User: What surface does this nanobody cover on its target, Immunity protein 51 of a Chryseobacterium polymorphic toxin system?

Target: MGIILNNNVVWGPKKAISEAFFEDISYIIKDKKDYDILQLEIDKSIFYYTWTLDYRNKSLSDLLLFSSLVDMLIEKFDEIYEDRLNENIIQVYKSSISDLRNILIKSIENY

Starting nanobody: DVQLQASGGGSVQAGGSLRLSCVASQNVSSMNLVGWYRQVPGSQRERVALILNNSPDYAGSVEGRFTISRDNAKNSIYLQMNNLKPEDSAVYYCRALVGEFYWGQGTQVTVSS

Co-folded model of the target and the binder:
Amino acid sequence: MGIILNNNVVWGPKKAISEAFFEDISYIIKDKKDYDILQLEIDKSIFYYTWTLDYRNKSLSDLLLFSSLVDMLIEKFDEIYEDRLNENIIQVYKSSISDLRNILIKSIENY
Amino acid sequence: DVQLQASGGGSVQAGGSLRLSCVASQNVSSMNLVGWYRQVPGSQRERVALILNNSPDYAGSVEGRFTISRDNAKNSIYLQMNNLKPEDSAVYYCRALVGEFYWGQGTQVTVSS
Repeated sequence: MGIILNNNVVWGPKKAISEAFFEDISYIIKDKKDYDILQLEIDKSIFYYTWTLDYRNKSLSDLLLFSSLVDMLIEKFDEIYEDRLNENIIQVYKSSISDLRNILIKSIENY
Repeated sequence: DVQLQASGGGSVQAGGSLRLSCVASQNVSSMNLVGWYRQVPGSQRERVALILNNSPDYAGSVEGRFTISRDNAKNSIYLQMNNLKPEDSAVYYCRALVGEFYWGQGTQVTVSS
């Protein structure tokens, strides 16, 4: 499903990209104390096959924490997918994360 | 309460360069978002460049020509503007997020053909 933001702005990529995104962000924050609550939400969404985070009723600090996670994935993306970077689906995924970052910037600016 | 003081505006011919500075009253390393916005008369302020979580974002019209940076030692945010065009003429404002958003005073940039 994806990420729901304020004013019902939705980042909703195709199922395969949503699944990869949740698995990747779960992996990136493993054992990072500042992300413990977010880790639980991500892992619950994976476990119940909902593939969704909803930020419409969360604080600005929650939104900023999520934005820092998205930026960690962008920074590590080429390392994670190094041998697959020439695949079309991986380039679509990378572009989708960039779109999410743009949506997050707008949501933070307008909070 | 955060105070932001912008400077470095002026008049320059097209193709020229300017460097804008914004000095903050608090440590800029603790700011979640710092940025530069601009406004021409009759329009809303528009994003020019910002840093969120140590990574920049640029408006398409300035990408490759402008560079945003942060200097924690000087509590300052910079905008290096190269290859300036008349359409870059505007009042430029710095902005920061520390719990809530704060704006600096504007500094005028005027680019002549």

Reply: It covers a helical surface where the target's hydrophobic L60, L64, I105 and I108 lie alongside polar S67 and S68 and charged D71, R101 and E109. Numbering runs sequentially along each chain, without an antibody scheme. All structures and binding changes here are computed predictions, not experimental observations.

User: As a first step, would you expect L33F to help the binder engage the target?

Reply: Yes, it is predicted to help. In CDR1, leucine only grazes the target's I108, whereas phenylalanine rests against both I108 and E109. The larger ring probably fills space that leucine leaves open. This design becomes the running best.

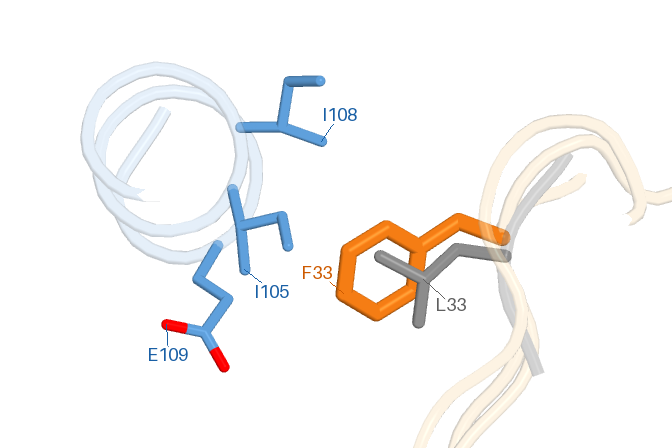
L33F beside target I105, I108 and E109, with the old side chain gray, the new one orange and target residues blue. These views use one predicted model apiece and draw its polar contacts as dashes; only those that persist from model to model count as bonds in the text.

User: Is the binder worse than the running best after L50I and S55R?

Reply: No, it is predicted to bind better. In CDR2, isoleucine keeps position 50 against target I105. Arginine retains the backbone hydrogen bond to target R101, lies against I74 and R101, and forms salt bridges with D71 and E75, which may outweigh the like charge of R101. The binder's F33 and R47 also gain contact with I105. The step doesn't separate the edits, and both carry forward.

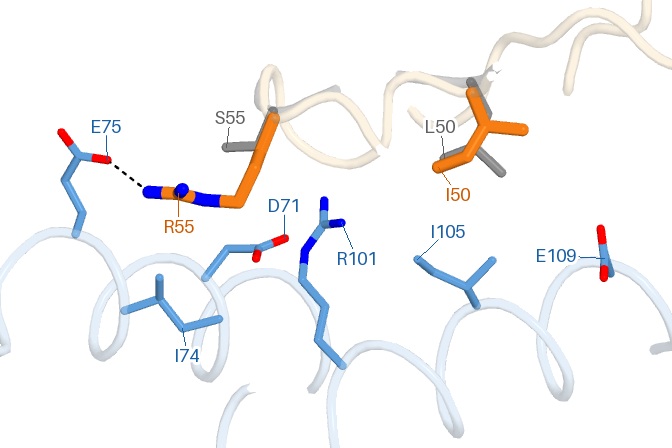
S55R and L50I with target D71, I74, E75, R101 and I105.

User: Predict the consequence of I50T for engagement.

Reply: Engagement is expected to be far weaker. Isoleucine sits against target I105, while the smaller, polar threonine only skims I105 and E109. This spot seems to need hydrophobic bulk, so I50 stays.

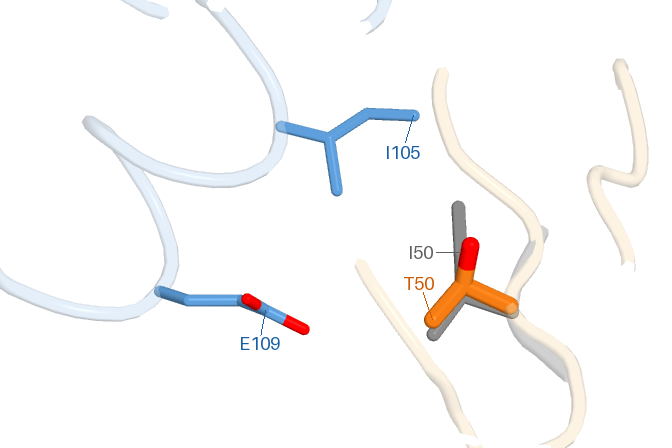
I50T next to target I105 and E109.

User: Were the binder to carry N53S, how would it fare?

Reply: Far worse than the running best, by prediction. This CDR2 asparagine hydrogen-bonds to target D71 and to both the side chain and backbone of S67, while touching S68 and D71. Serine keeps only the S68 contact, probably being too short to span that network. Although binder D57 gains a salt bridge to target R101, the edit is dropped.

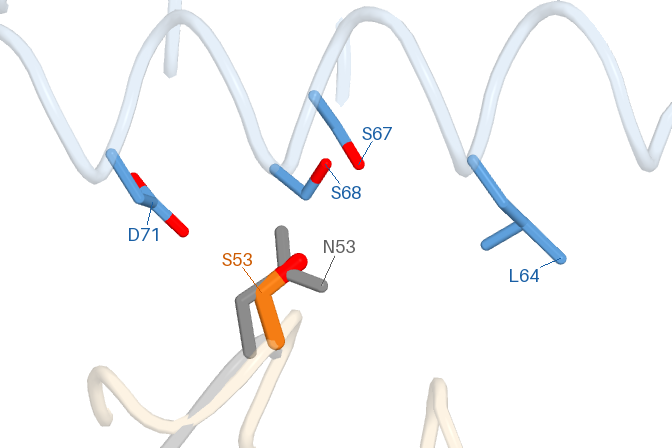
N53S among target S67, S68 and D71.

User: What is the net effect of N32Q?

Reply: A net gain in predicted binding. In the running best, this CDR1 asparagine hardly reaches target L64. Glutamine settles against it and hydrogen-bonds to its backbone, plausibly thanks to the extra methylene. Binder L97 loses contact with target L60, but Q32 joins the running best.

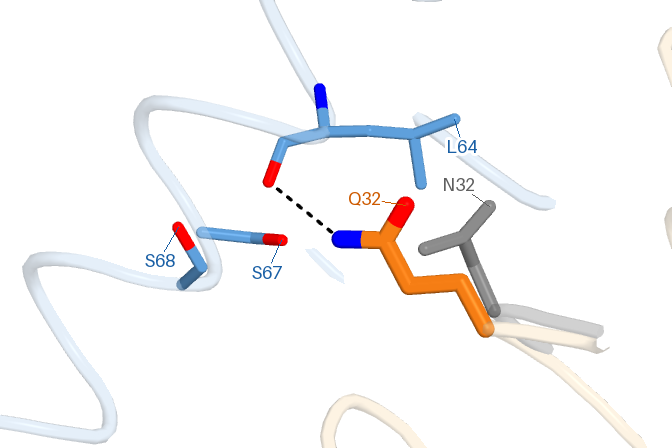
N32Q near target L64, S67 and S68.

User: Does E100R reduce affinity?

Reply: No, computed affinity seems steady. Neither side chain at this CDR3 position makes lasting contact with the target, which may be why reversing the charge matters so little. The running best keeps E100.

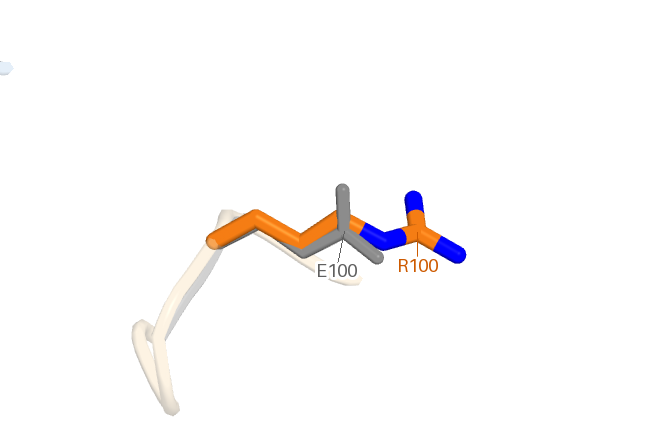
E100R, with no target residue close enough to draw.

User: Would you expect R55S with G99A to help?

Reply: No, the pair is predicted to hinder engagement greatly. Serine keeps the backbone hydrogen bond to target R101 but gives up both salt bridges and the packing against I74 and R101. In CDR3, position 99 just brushes target L60 either way. Losing arginine is the likelier cause, though it isn't isolated. Neither edit is kept.

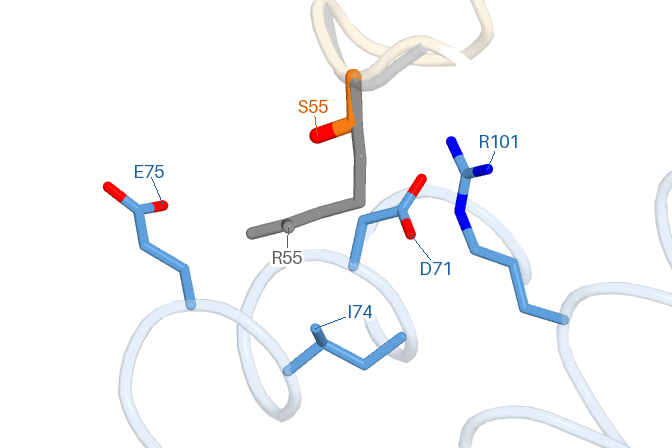
R55S with target D71, I74, E75 and R101.

User: Is the binder worse after I50L and R55F?

Reply: Yes, it is modelled to bind worse. Leucine still meets target I105, but binder F33 and R47 lose their contacts with that residue. Phenylalanine lies against target D71 and E75 with no charge to pair with theirs. Either change could contribute, and both are discarded.

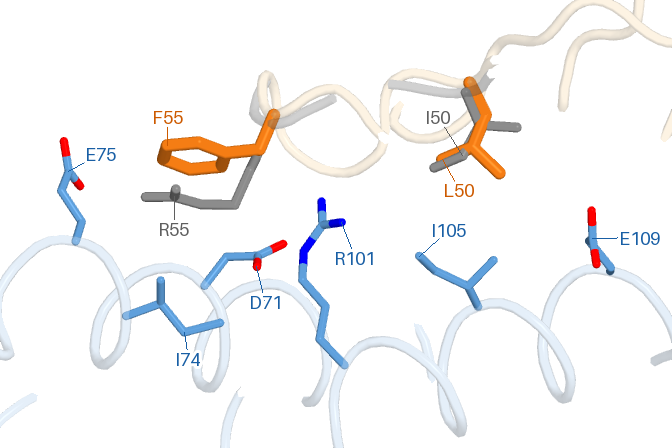
R55F and I50L beside target D71, E75, R101 and I105.

User: What do you predict for R55Q together with R95K?

Reply: Weaker engagement is expected. Glutamine touches target D71 and keeps the backbone bond to R101, but cannot form salt bridges. In CDR3, lysine preserves position 95's hydrogen bond to the backbone of target E109, so the loss more plausibly comes from position 55. Both arginines stay.

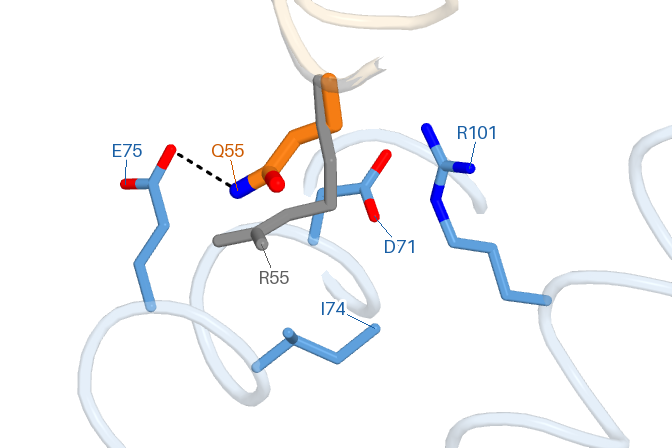
R55Q near target D71, I74, E75 and R101.

User: How would a binder carrying F33S fare against the running best?

Reply: Far worse, in the predictions. The ring spans target I105, I108 and E109, while serine holds no stable contact, presumably leaving that patch poorly covered. A new salt bridge from binder D57 to target R101 doesn't compensate. F33 remains.

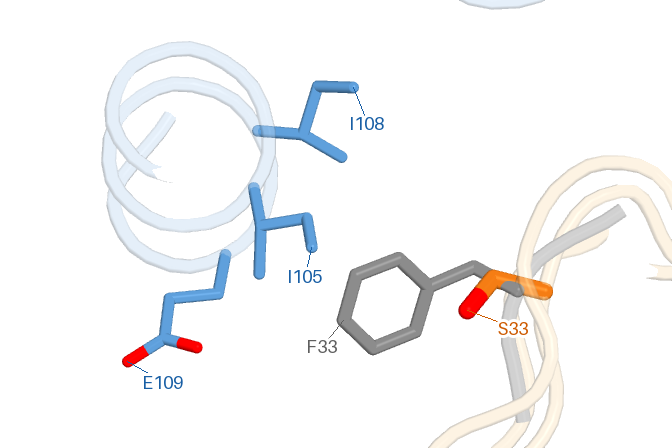
F33S with target I105, I108 and E109.

User: What is the net effect of altering the running best with L52V?

Reply: A large net loss in computed binding. This CDR2 leucine contacts target I108 and hydrogen-bonds through its backbone to R101. Valine does neither, only grazing S67 and D71. Binder F33 and R47 also lose target I105, and binder N53 stops packing against D71. The shorter, beta-branched side chain may shift how the loop sits. L52 is retained.

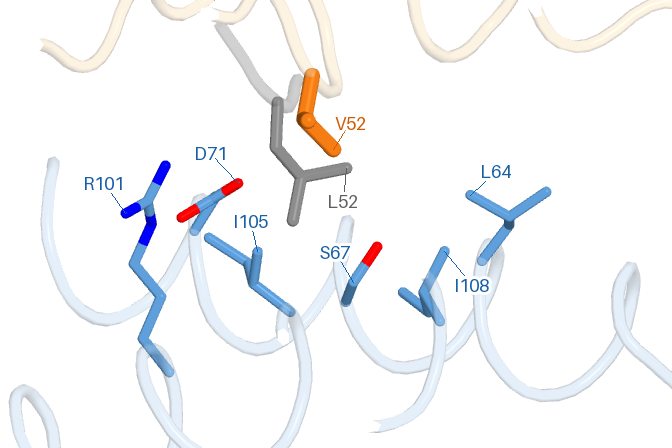
L52V among target S67, D71, R101 and I108.

User: Do L52T and R55L together reduce affinity?

Reply: Yes, predicted affinity decreases. Threonine trades leucine's contacts for hydrogen bonds to target D71 and R101. Leucine at 55 touches target D71, I74 and R101, but the salt bridges vanish. Binder P56 and D57 gain bonds to R101, while binder N53 loses its bonds to target S67. The new polar contacts apparently fall short of replacing the old, and neither edit carries forward.

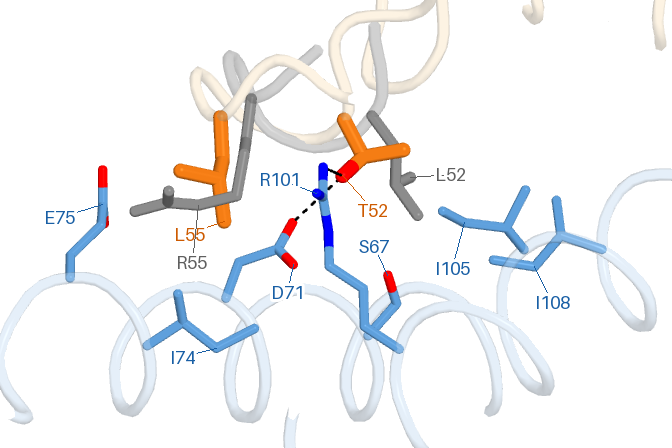
R55L and L52T with target S67, D71, I74 and R101.

User: Should L97D help the binder engage?

Reply: No, it is predicted to hinder engagement severely. Both residues at this CDR3 position touch target L64, but aspartate puts a charge against a hydrophobic side chain, probably at a cost in shedding water. Other contacts rearrange too, with binder F101 exchanging target E109 for L60. L97 stays.

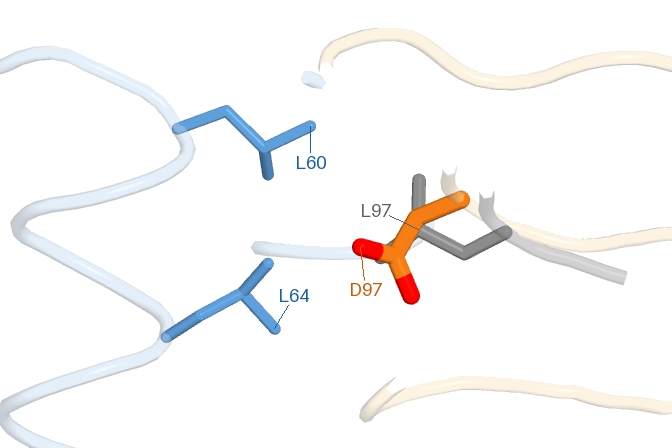
L97D beside target L60 and L64.

User: Is the binder worse after Q32F and R55D?

Reply: Yes, it is predicted to bind far worse. No reliable bound arrangement emerges, so contacts can't explain this step. On chemistry alone, phenylalanine cannot make glutamine's hydrogen bond to the backbone of target L64, and aspartate could repel target D71 and E75. Both edits are dropped.

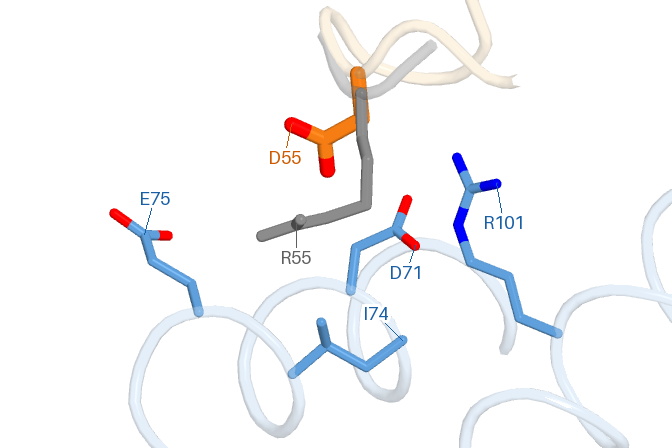
R55D with target D71, I74, E75 and R101.

User: Predict how F101L affects engagement.

Reply: It is expected to weaken. Leucine touches target I108 and E109 just as this CDR3 phenylalanine does, though binder F33 loses target I105. The contacts explain little here, but the broader ring may pack more fully. The running best keeps F101.

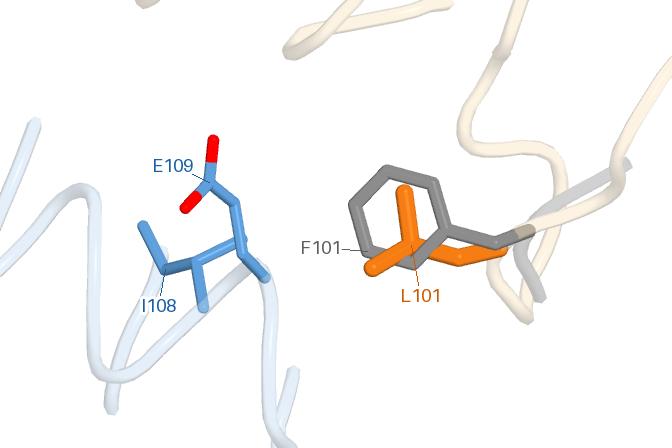
F101L next to target I108 and E109.

User: Were the binder to carry L52Y and R95K, how would it compare?

Reply: It is predicted to fare far worse. Tyrosine reaches target L64, S67, I105 and I108 and hydrogen-bonds to S67, but the backbone bond to R101 disappears. Binder N53 loses its bond to the S67 backbone, and binder F33 and R47 lose I105. Lysine keeps the bond to target E109's backbone, so the bulky tyrosine may be displacing its neighbours. Neither edit is adopted.

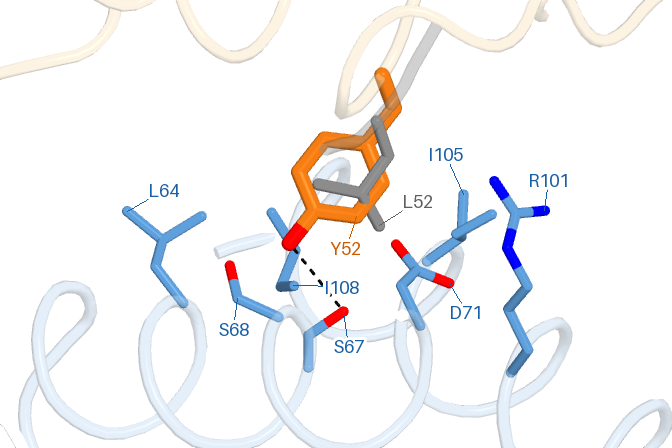
L52Y among target L64, S67, R101, I105 and I108.

User: What is the net effect of F33L with D57T?

Reply: A net loss in modelled binding. Leucine reduces the ring's contacts to a glancing touch on target I108, and binder R47 loses target I105. In CDR2, threonine stays against I105 and adds a hydrogen bond to target R101. Given the first step, the missing ring is the likelier cause. The running best is unchanged.

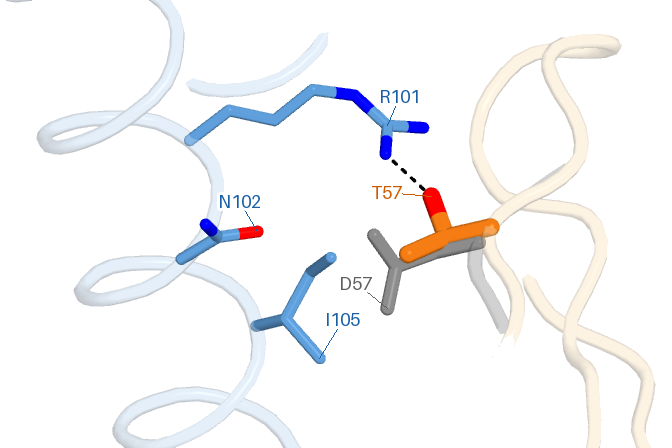
D57T near target R101, N102 and I105.

User: Does F33M reduce affinity?

Reply: Yes, computed affinity falls. Methionine keeps contact with target E109 but not I105 or I108, and binder R47 again loses I105. A flexible hydrophobic chain seems unable to replace the flat ring, so F33 stays.

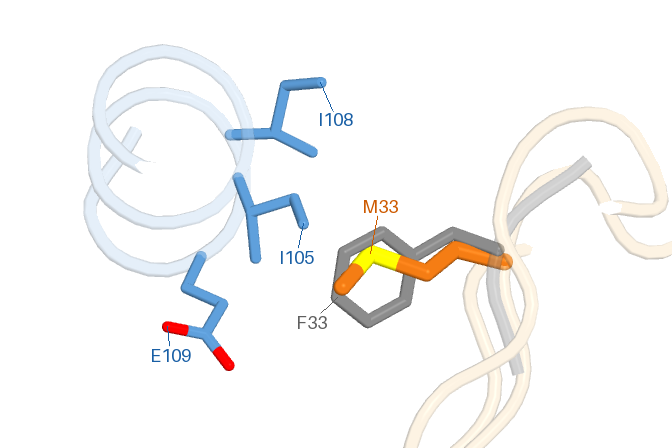
F33M beside target I105, I108 and E109.

User: Which design is best overall?

Reply: The one carrying N32Q, L33F, L50I and S55R. It is predicted to bind far better than the start, with a confidently modelled interface.

Final nanobody: DVQLQASGGGSVQAGGSLRLSCVASQNVSSMQFVGWYRQVPGSQRERVAIILNNRPDYAGSVEGRFTISRDNAKNSIYLQMNNLKPEDSAVYYCRALVGEFYWGQGTQVTVSS

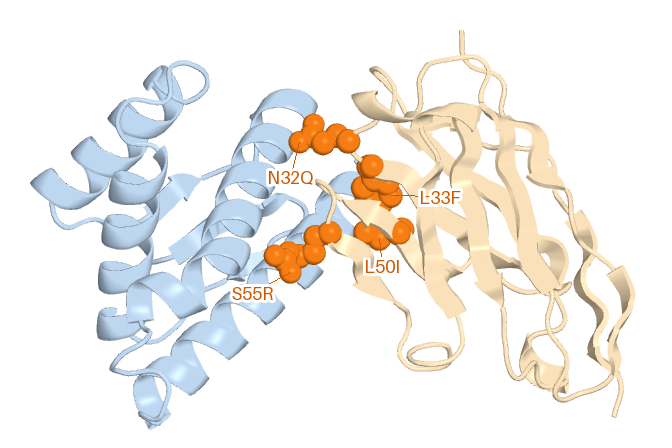
The final complex, with the target pale blue, the binder pale orange and side chains that differ from the start as orange spheres.

User: What does this target want from a binder?

Reply: The predictions favor hydrophobic cover over target I105 and I108, supplied by phenylalanines at binder positions 33 and 101, isoleucine at 50 and leucine at 52. At target L64, they favor the hydrophobic binder L97 and the long amide of Q32, which reaches the backbone.

On the polar side, they favor binder N53 for hydrogen bonds to target S67 and D71. They also point to arginine at 55 for target D71 and E75, although that position only ever changes alongside another. Binder Y37, R47 and R95 bond to target E109, but no step isolates their worth.

The predictions argue against small polar residues at binder positions 33 and 50, a shorter side chain at 53, an acid at 97 and giving up the positive charge at 55. They also discourage replacing L52, since every variant that does so, with a smaller or a larger residue, disturbs the contacts of neighbouring N53.